# Tuning a minibinder against a Bacillota SCP2 domain-containing protein

The target was an SCP2 domain-containing protein from unclassified Bacillota.

Target sequence: MNKIVLIGSDDHHDLLALLGKLQDNLRTKWEINKLDSNVIEITYFEDSSINLKYLIINIDLHAKFDLSAFEGYKVITVGFNKKASVTVSSVEDEEIVFCIQREIDLSSQKVEPQEFVIKGNFFLRGDILNGIFAFTTMLISKEYSKFEFA

Starting binder: SLGLSPEERRRALAEARRIGRALARNPALLGQFEPNASTPASRAFAERIRGMPIEELDIEVHVTQAGRIFLEVRVVGESRSYLLFLRDGEFRPQ

The two are predicted to dock like this:
């Protein structure tokens, strides 16, 4: 059972709704739990030989959290900041460009600095920060085949 | 519980409105902003817009939960917007 914890969304309701819509198109079944007003937890099944734990945190708010509870988690930072591992560089009517600003070590592979051009209205015209959270969740859970160009 | 107190958020929103008005009067102040992500395309966009008159730009000013101010900037007639970040963290209307 793998786990992804999301901390620092601007709008938890919008993020939960976005994750729910995204989940309808996944091969992997997420279980999405609101742990409190500021913390979302996603658990999903994978072969039981590996129990991977990830923390996705808004880099602009990380100093406000006691992260000792997440010791041993692989941390991925997001937000509107040069120091964030994942951000957005540009948007257009049916396209959003996510930017990996530094290497991310996902146990099975490394994600190099690059841009992901994502088409469709799924991430558009909502809260862009929540889009970054959702995209990063898909990246971690290896649903990135959804990012192939149509 | 996260981000800004109600008072801090009110001040940030007031500052965002002030920035929007200042940019409308003097688009040269866009020089205080830089691309949110440093990619060739975003850097080229930032250079492209430096000399443009305000009526050729659509600018939205946003405040994050942490109180940071950024711009969503688009050239009128185009569909792509770029995110520009306040370089110093303090806007100078002069």
């Amino acid at each position: 059972m793998n786990k992804i914890v999301l901390i620092g969304s601007d709008d938890h309701h919008d993020l939960l709704a976005l994750l729910g819509k995204l989940q309808d198109n996944l091969r992997t079944k997420w279980e999405i739990n609101k742990l409190d007003s500021n913390v979302i937890e996603i658990t999903y099944f994978e072969d039981s030989s590996i129990n991977l734990k990830y923390l996705i945190i808004n880099i602009d708010l990380h100093a406000k959290f006691d992260l000792s509870a997440f010791e041993g988690y692989k941390v991925i930072t997001v937000g509107f900041n040069k120091k964030a591992s994942v951000t957005v560089s540009s948007v257009e009517d049916e396209e959003i460009v996510f930017c990996i600003q530094r290497e991310i070590d996902l146990s099975s592979q490394k994600v190099e600095p690059q841009e992901f051009v994502i088409k469709g209205n799924f991430f558009l015209r909502g809260d862009i920060l929540n889009g970054i959270f959702a995209f990063t969740t898909m990246l971690i859970s290896k649903e990135y085949s959804k990012f192939e160009f149509a | 519980s996260l981000g800004l107190s109600p008072e801090e958020r009110r001040r940030a929103l007031a500052e965002a409105r002030r920035i929007g008005r200042a940019l409308a009067r003097n688009p040269a102040l866009l020089g205080q902003f830089e691309p949110n992500a440093s990619t060739p395309a975003s850097r080229a966009f930032a250079e492209r817009i430096r000399g443009m008159p305000i009526e050729e730009l659509d600018i939205e000013v946003h405040v994050t939960q942490a109180g940071r101010i950024f711009l969503e900037v688009r050239v009128v007639g185009e569909s792509r917007s770029y995110l520009l970040f306040l370089r110093d963290g303090e806007f100078r209307p002069q």

All structures and effects described here come from a structural model, so they are plausible predictions that no experiment has checked.

## The loop at 36–38 and the binder's periphery

The first variant was N36→V/S38→D. Binder N36 had rested against target F80 and hydrogen-bonded to T87 and the backbone of N81 and V88, while binder S38 had no stable partner. The pair was predicted to improve binding and became the baseline. V36 gave up the hydrogen bonds and lay against target F80 and T87, D38 grazed K82 and Q101, and binder G3 lost its backbone hydrogen bond to target K64. Valine may suit the aromatic surface of F80, and aspartate the nearby lysine, but neither swap was tested alone.

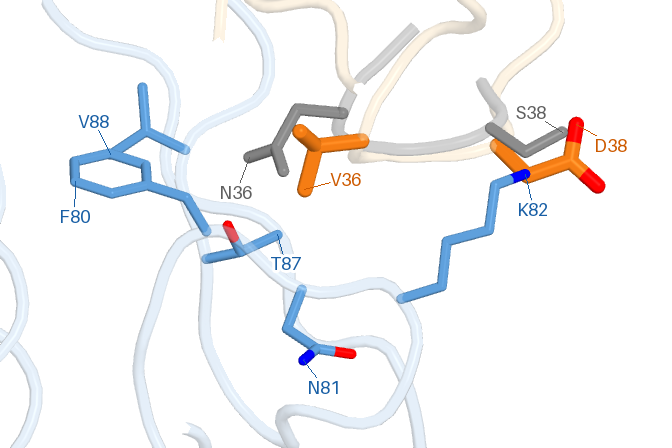
N36→V/S38→D near target F80, N81, K82, T87 and V88, with old side chains in gray, new ones in orange and target residues in blue. Throughout, dashed lines are the polar contacts of just the one model drawn; the text follows the consensus of the predictions, so the two can differ.

E90→R reversed the charge of a binder loop residue that had no lasting contact with the target. Predicted binding stayed about the same, and the swap was not kept. The arginine found no partner either, which probably explains why the charge mattered so little.

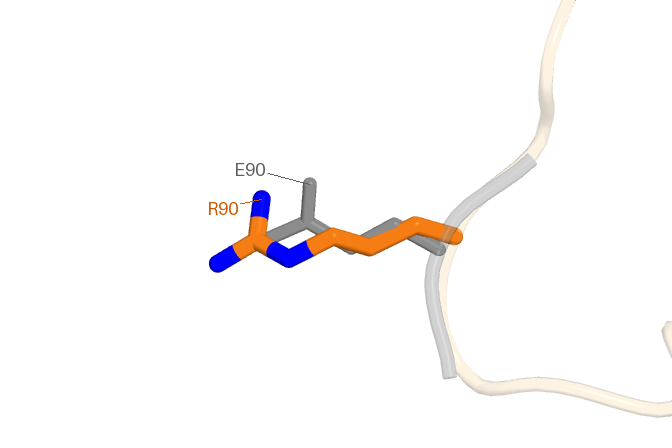
E90→R, with no target residue close enough to draw.

R10→A shortened a side chain in the binder's first helix, also clear of the target. The modelled interaction was essentially unchanged, so the baseline stood. Alanine sits comfortably in helices, and there was no interface contact here to lose.

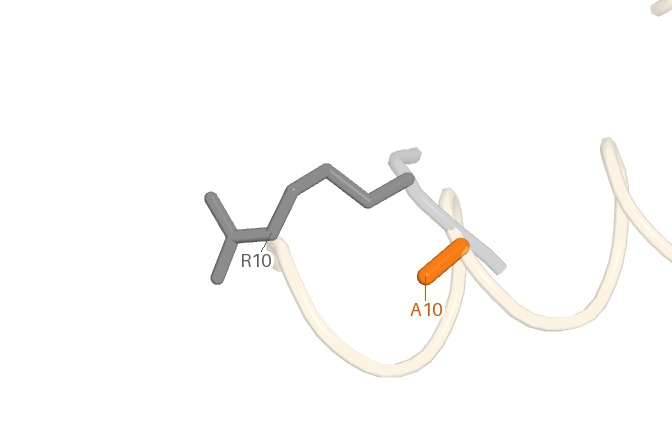
R10→A, with no target residue near enough to show.

## Strand 4 and the rim of the interface

E72→D/L83→I altered neighboring binder strands. E72 had only brushed target V91, whereas L83, in strand 4, nestled against target F80 and V88. This variant was predicted to bind more weakly and was dropped. D72 fell out of contact, I83 only skimmed F80, V88 and S89, and binder V36 came away from target T87. Isoleucine branches closer to the backbone than leucine and may fill this spot poorly, although the swap at 72 could have contributed.

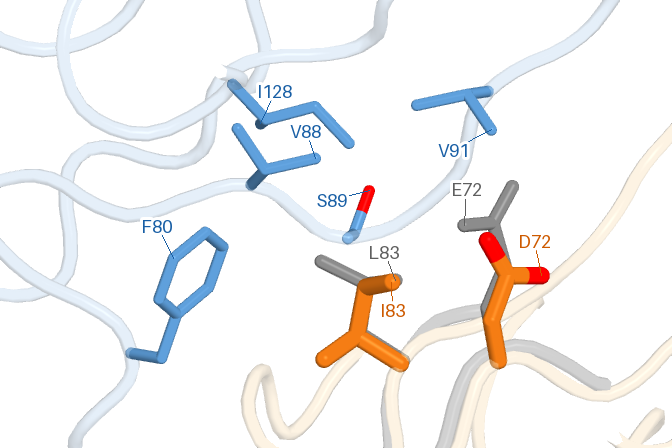
E72→D/L83→I beside target F80, V88, S89, V91 and I128.

L2→V trimmed a residue near the binder's N-terminus that lay against target N38, L61 and F65. It made little difference to predicted binding, and the baseline kept leucine. V2 still reached N38 and F65, suggesting that the contact with L61 was dispensable.

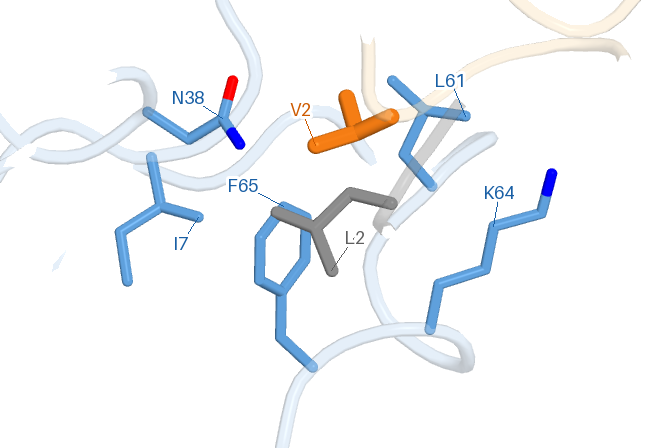
L2→V with target I7, N38, L61, K64 and F65.

L83→K put a charge in place of the binder leucine touching target F80 and V88. The modelled interaction got far weaker, and the swap was discarded. K83 still met F80 but lost V88, while binder F70 separated from target F80 and binder V36 from target T87. As a single swap, this tied the effect to position 83. A charged amine is costly to bury among nonpolar side chains, and it apparently unsettled the neighboring contacts too.

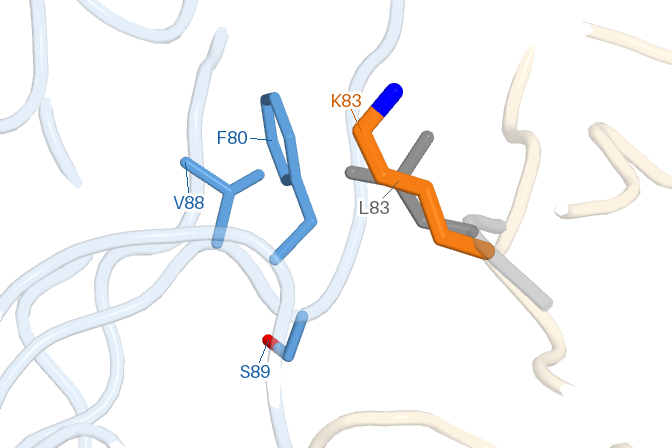
L83→K next to target F80, V88 and S89.

In R68→H/S79→T, the binder arginine had formed a salt bridge with target D60 and a hydrogen bond to the F80 backbone, and the serine had hydrogen-bonded to target E92. The pair was computed to be roughly neutral and was not adopted. H68 retained only a hydrogen bond to D60, and T79 preserved the bond to E92. Keeping a polar partner for each acid may have been enough.

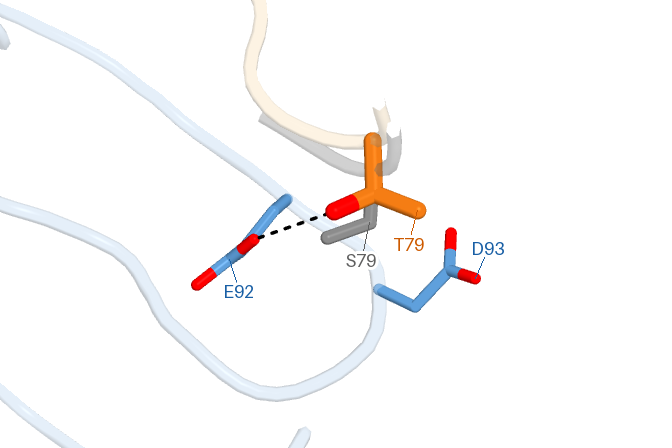
The S79→T swap near target E92 and D93.

E34→K reversed the charge of a strand 1 binder residue that leaned on target K82 and formed a salt bridge with it. The variant was predicted to bind more tightly and became the baseline. K34 itself had no stable target contact, but new ones appeared elsewhere: binder R68 with target F80, binder L83 with target I128, and binder F85 with target N81. Losing a salt bridge does not explain a gain, so a small shift in how the binder sat may have been responsible.

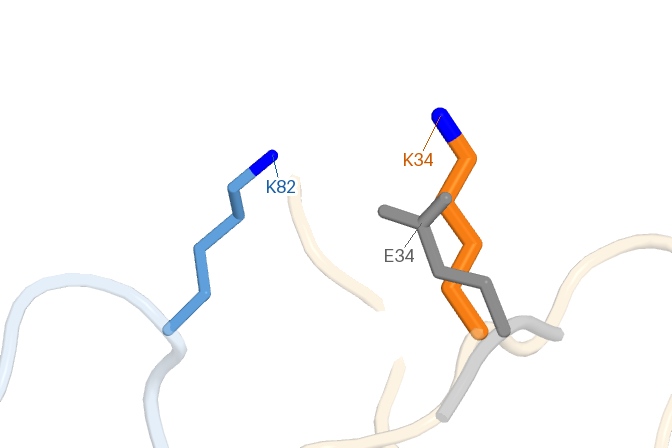
E34→K and target K82.

L2→W/E72→I/S81→R changed three sites at once. Binder L2 had touched target N38 and F65, E72 had grazed V91 and I128, and S81 had shared a backbone hydrogen bond with V91. The combination was predicted to impair binding severely and was set aside. W2 spread onto target I7, G8 and L61, I72 only brushed I128, and R81 kept the backbone bond while also pressing against V91. Binder T64 and A66 gained contact with target D60, but binder A66, R68 and F85 lost target L61, F80 and N81, respectively. The added bulk may have pushed the binder out of place, though no single swap could be blamed.

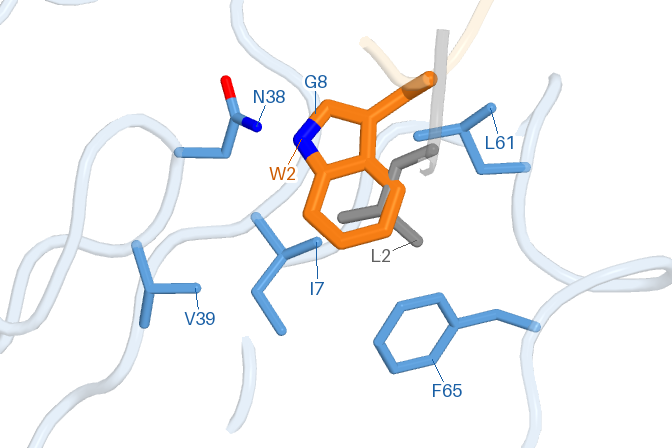
The L2→W swap among target I7, G8, N38, V39, L61 and F65.

## The 65–66 loop and the surface around target F80

K34→E/Q65→N/F85→L restored the original glutamate and shortened two other binder side chains. K34 had been free of the target, Q65 had lain against target D10 with a backbone hydrogen bond to it, and F85 had touched target N81. The modelled interaction got stronger, making this the new baseline.

E34 returned to target K82, and L85 contacted both F80 and N81. N65 stayed against D10 and hydrogen-bonded to target N58 and the backbone of G8 and S9. Binder A66 also picked up target D60, and binder R68 bonded to the target F80 backbone. The shorter amide at 65 seemed well placed for this polar loop, but its share of the gain was not isolated. Since glutamate at 34 had been less favorable earlier, its return need not have helped.

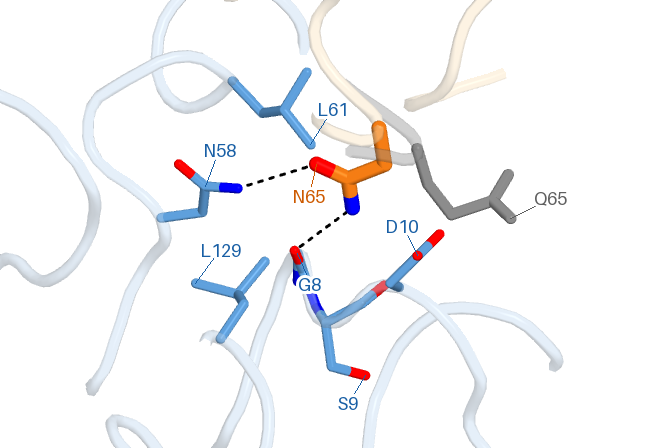
The Q65→N swap with target G8, S9, D10, N58, L61 and L129.

A37→K/L83→Y enlarged two binder residues. A37 had been tucked against target S89 and C99, and L83 had contacted F80 and V88 while its backbone hydrogen-bonded to that of S89. This was computed to be highly unfavorable and was not retained. K37 touched only C99. Y83 kept the leucine's contacts and extended to S90 and V91, but binder V36 and T64 both lifted off target F80. One or both replacements were probably too large to let the surrounding surfaces close.

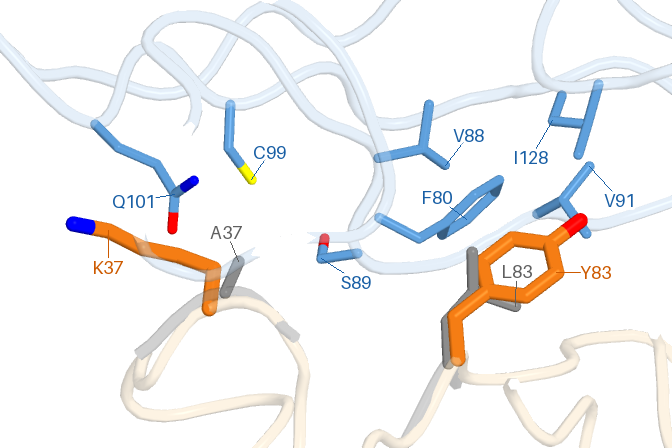
A37→K/L83→Y amid target F80, V88, S89, V91, C99, Q101 and I128.

A37→G/A66→G removed the binder methyl groups that met target S89 and C99, and D60 and L61, respectively. The variant was predicted to bind more weakly, so both alanines stayed. The glycines made only glancing contacts, and binder R68 lost its packing against target F80. Lost surface contact or floppier loops could account for the result, at either site or both.

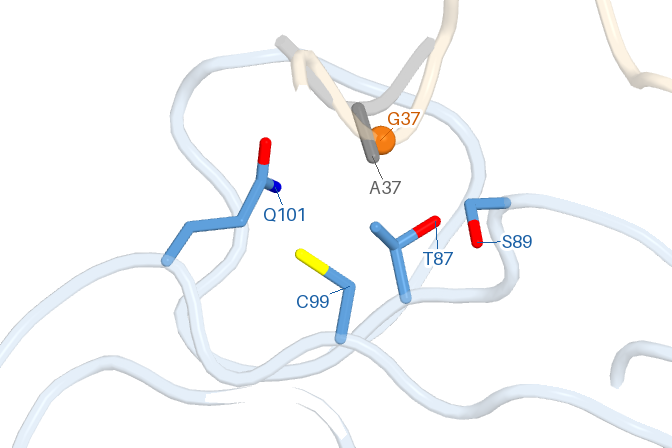
The A37→G swap near target T87, S89, C99 and Q101.

E72→V/L83→N replaced the binder glutamate that skimmed target V91 and the leucine seated on F80 and V88. The modelled interaction weakened, and the baseline was left as it was. V72 made no lasting contact, and N83 kept F80 but lost V88 and the backbone bond to S89. Binder T64 and R68 stopped lying against target F80, although binder V36 gained target N81. A small polar amide probably suits this nonpolar patch poorly, but the effect of V72 could not be separated out.

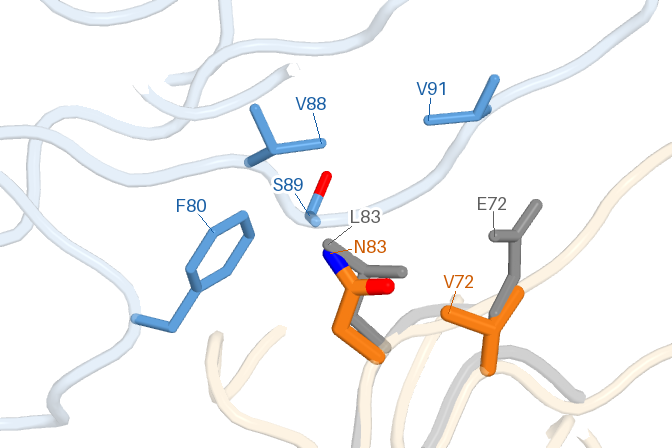
E72→V/L83→N alongside target F80, V88, S89 and V91.

N65→P/Y82→D exchanged the binder asparagine bonded to target G8, S9 and N58, along with the tyrosine covering target S90. Predicted binding was greatly impaired, and neither swap was carried forward. P65 touched target D10 and L129 but made no hydrogen bonds, as expected of a residue with no donor. D82 hardly reached S89 and S90, and binder R80 lost its salt bridges to target E92 and E95. The new acid may have competed for that arginine or repelled the glutamates, so either site could have driven the loss.

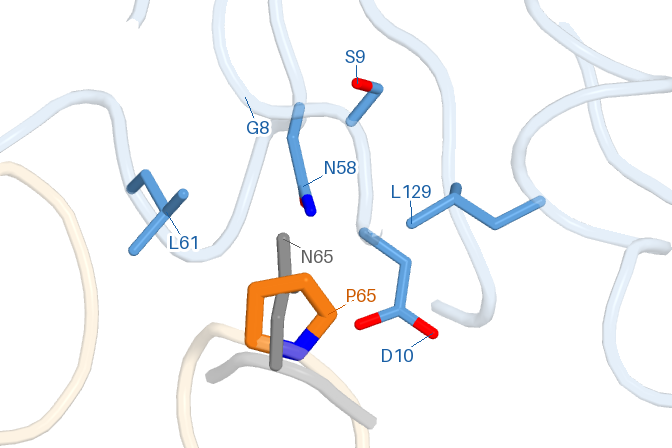
The N65→P swap facing target G8, S9, D10, N58, L61 and L129.

## The N-terminus, position 85 and the 65–66 loop

G3→V added a side chain where the binder had only lightly touched target K64. The modelled interaction hardly moved, and glycine remained. V3 had no persistent contact, suggesting that this position contributed little.

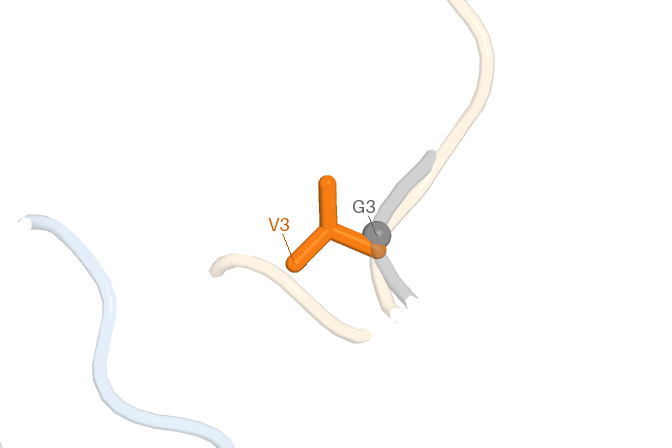
G3→V, with no target residue within drawing range.

L85→D placed an acid where the binder leucine met target F80 and N81. It was computed to be about neutral and was not taken up. D85 only grazed those residues. Binder A66 lost target D60, and binder R68 lost its bond to the target F80 backbone while gaining contact with N81. Position 85 probably lies nearer the solvent than 83, which would let it tolerate a charge.

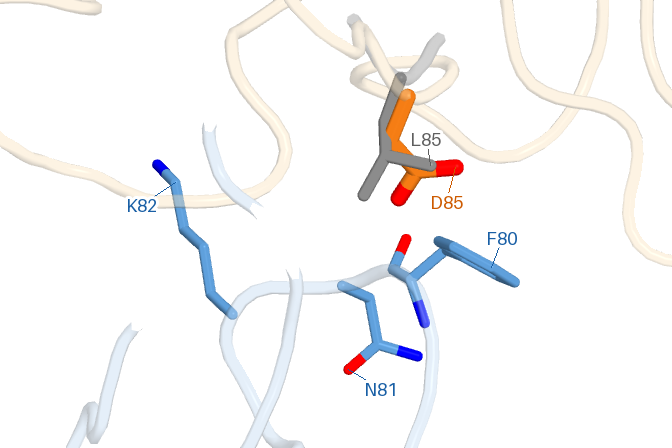
L85→D by target F80, N81 and K82.

N65→L/A66→E replaced the binder asparagine that bonded to target G8, S9 and N58, and the alanine resting on D60 and L61. The pair was predicted to impair binding and was dropped. L65 lay against target G8 and L61 without hydrogen bonds, while E66 kept the alanine's contacts and formed a salt bridge with target K64. Binder T64 bonded to target D60 and binder V36 reached target N81, but binder R68 lost its packing on target F80. The new contacts may not have made up for the asparagine's lost bonds, or for putting an acid beside D60.

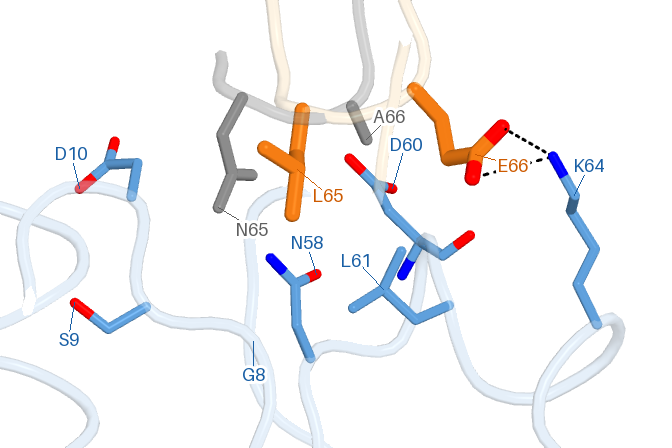
N65→L/A66→E with target G8, S9, D10, N58, D60, L61 and K64.

## What the predictions favor against this target

The best design carried N36→V/S38→D/Q65→N/F85→L, with E34 back as it began. It was predicted to bind far more tightly than the starting binder, and its interface was modelled with confidence.

Final binder: SLGLSPEERRRALAEARRIGRALARNPALLGQFEPVADTPASRAFAERIRGMPIEELDIEVHVTNAGRIFLEVRVVGESRSYLLLLRDGEFRPQ

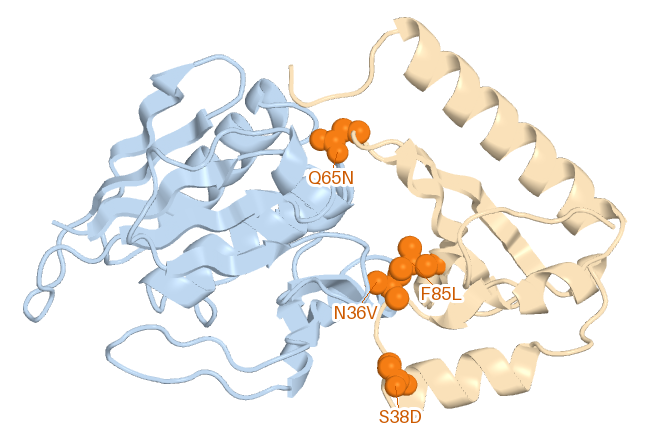
The final complex, with the target in pale blue, the binder in pale orange and side chains that differ from the start as orange spheres.

The predictions favored a snug, largely nonpolar cluster around target F80, built from binder V36, T64, R68, F70, L83 and L85. Leucine at 83 had the clearest support: lysine alone was highly unfavorable, and every variant carrying isoleucine, asparagine or tyrosine there also fared worse. Beside the cluster, the backbones of binder S81 and L83 paired with target V91 and S89.

Polar contacts flanked this core. The best design used asparagine at 65 for target G8, S9 and N58, a hydrogen-bond donor at 68 for D60, and arginine at 80 for E92 and E95, with binder Y82 covering target S90. Alanine appeared to suit 37 and 66, though the evidence came from combined swaps.

Binder positions 3, 10, 85 and 90 tolerated the swaps tried, and the salt bridge from 34 was dispensable. The predictions argued against a charge at 83 and, less directly, against losing the hydrogen bonds at 65, placing an acid at 82, or adding bulk that loosens the fit around target F80.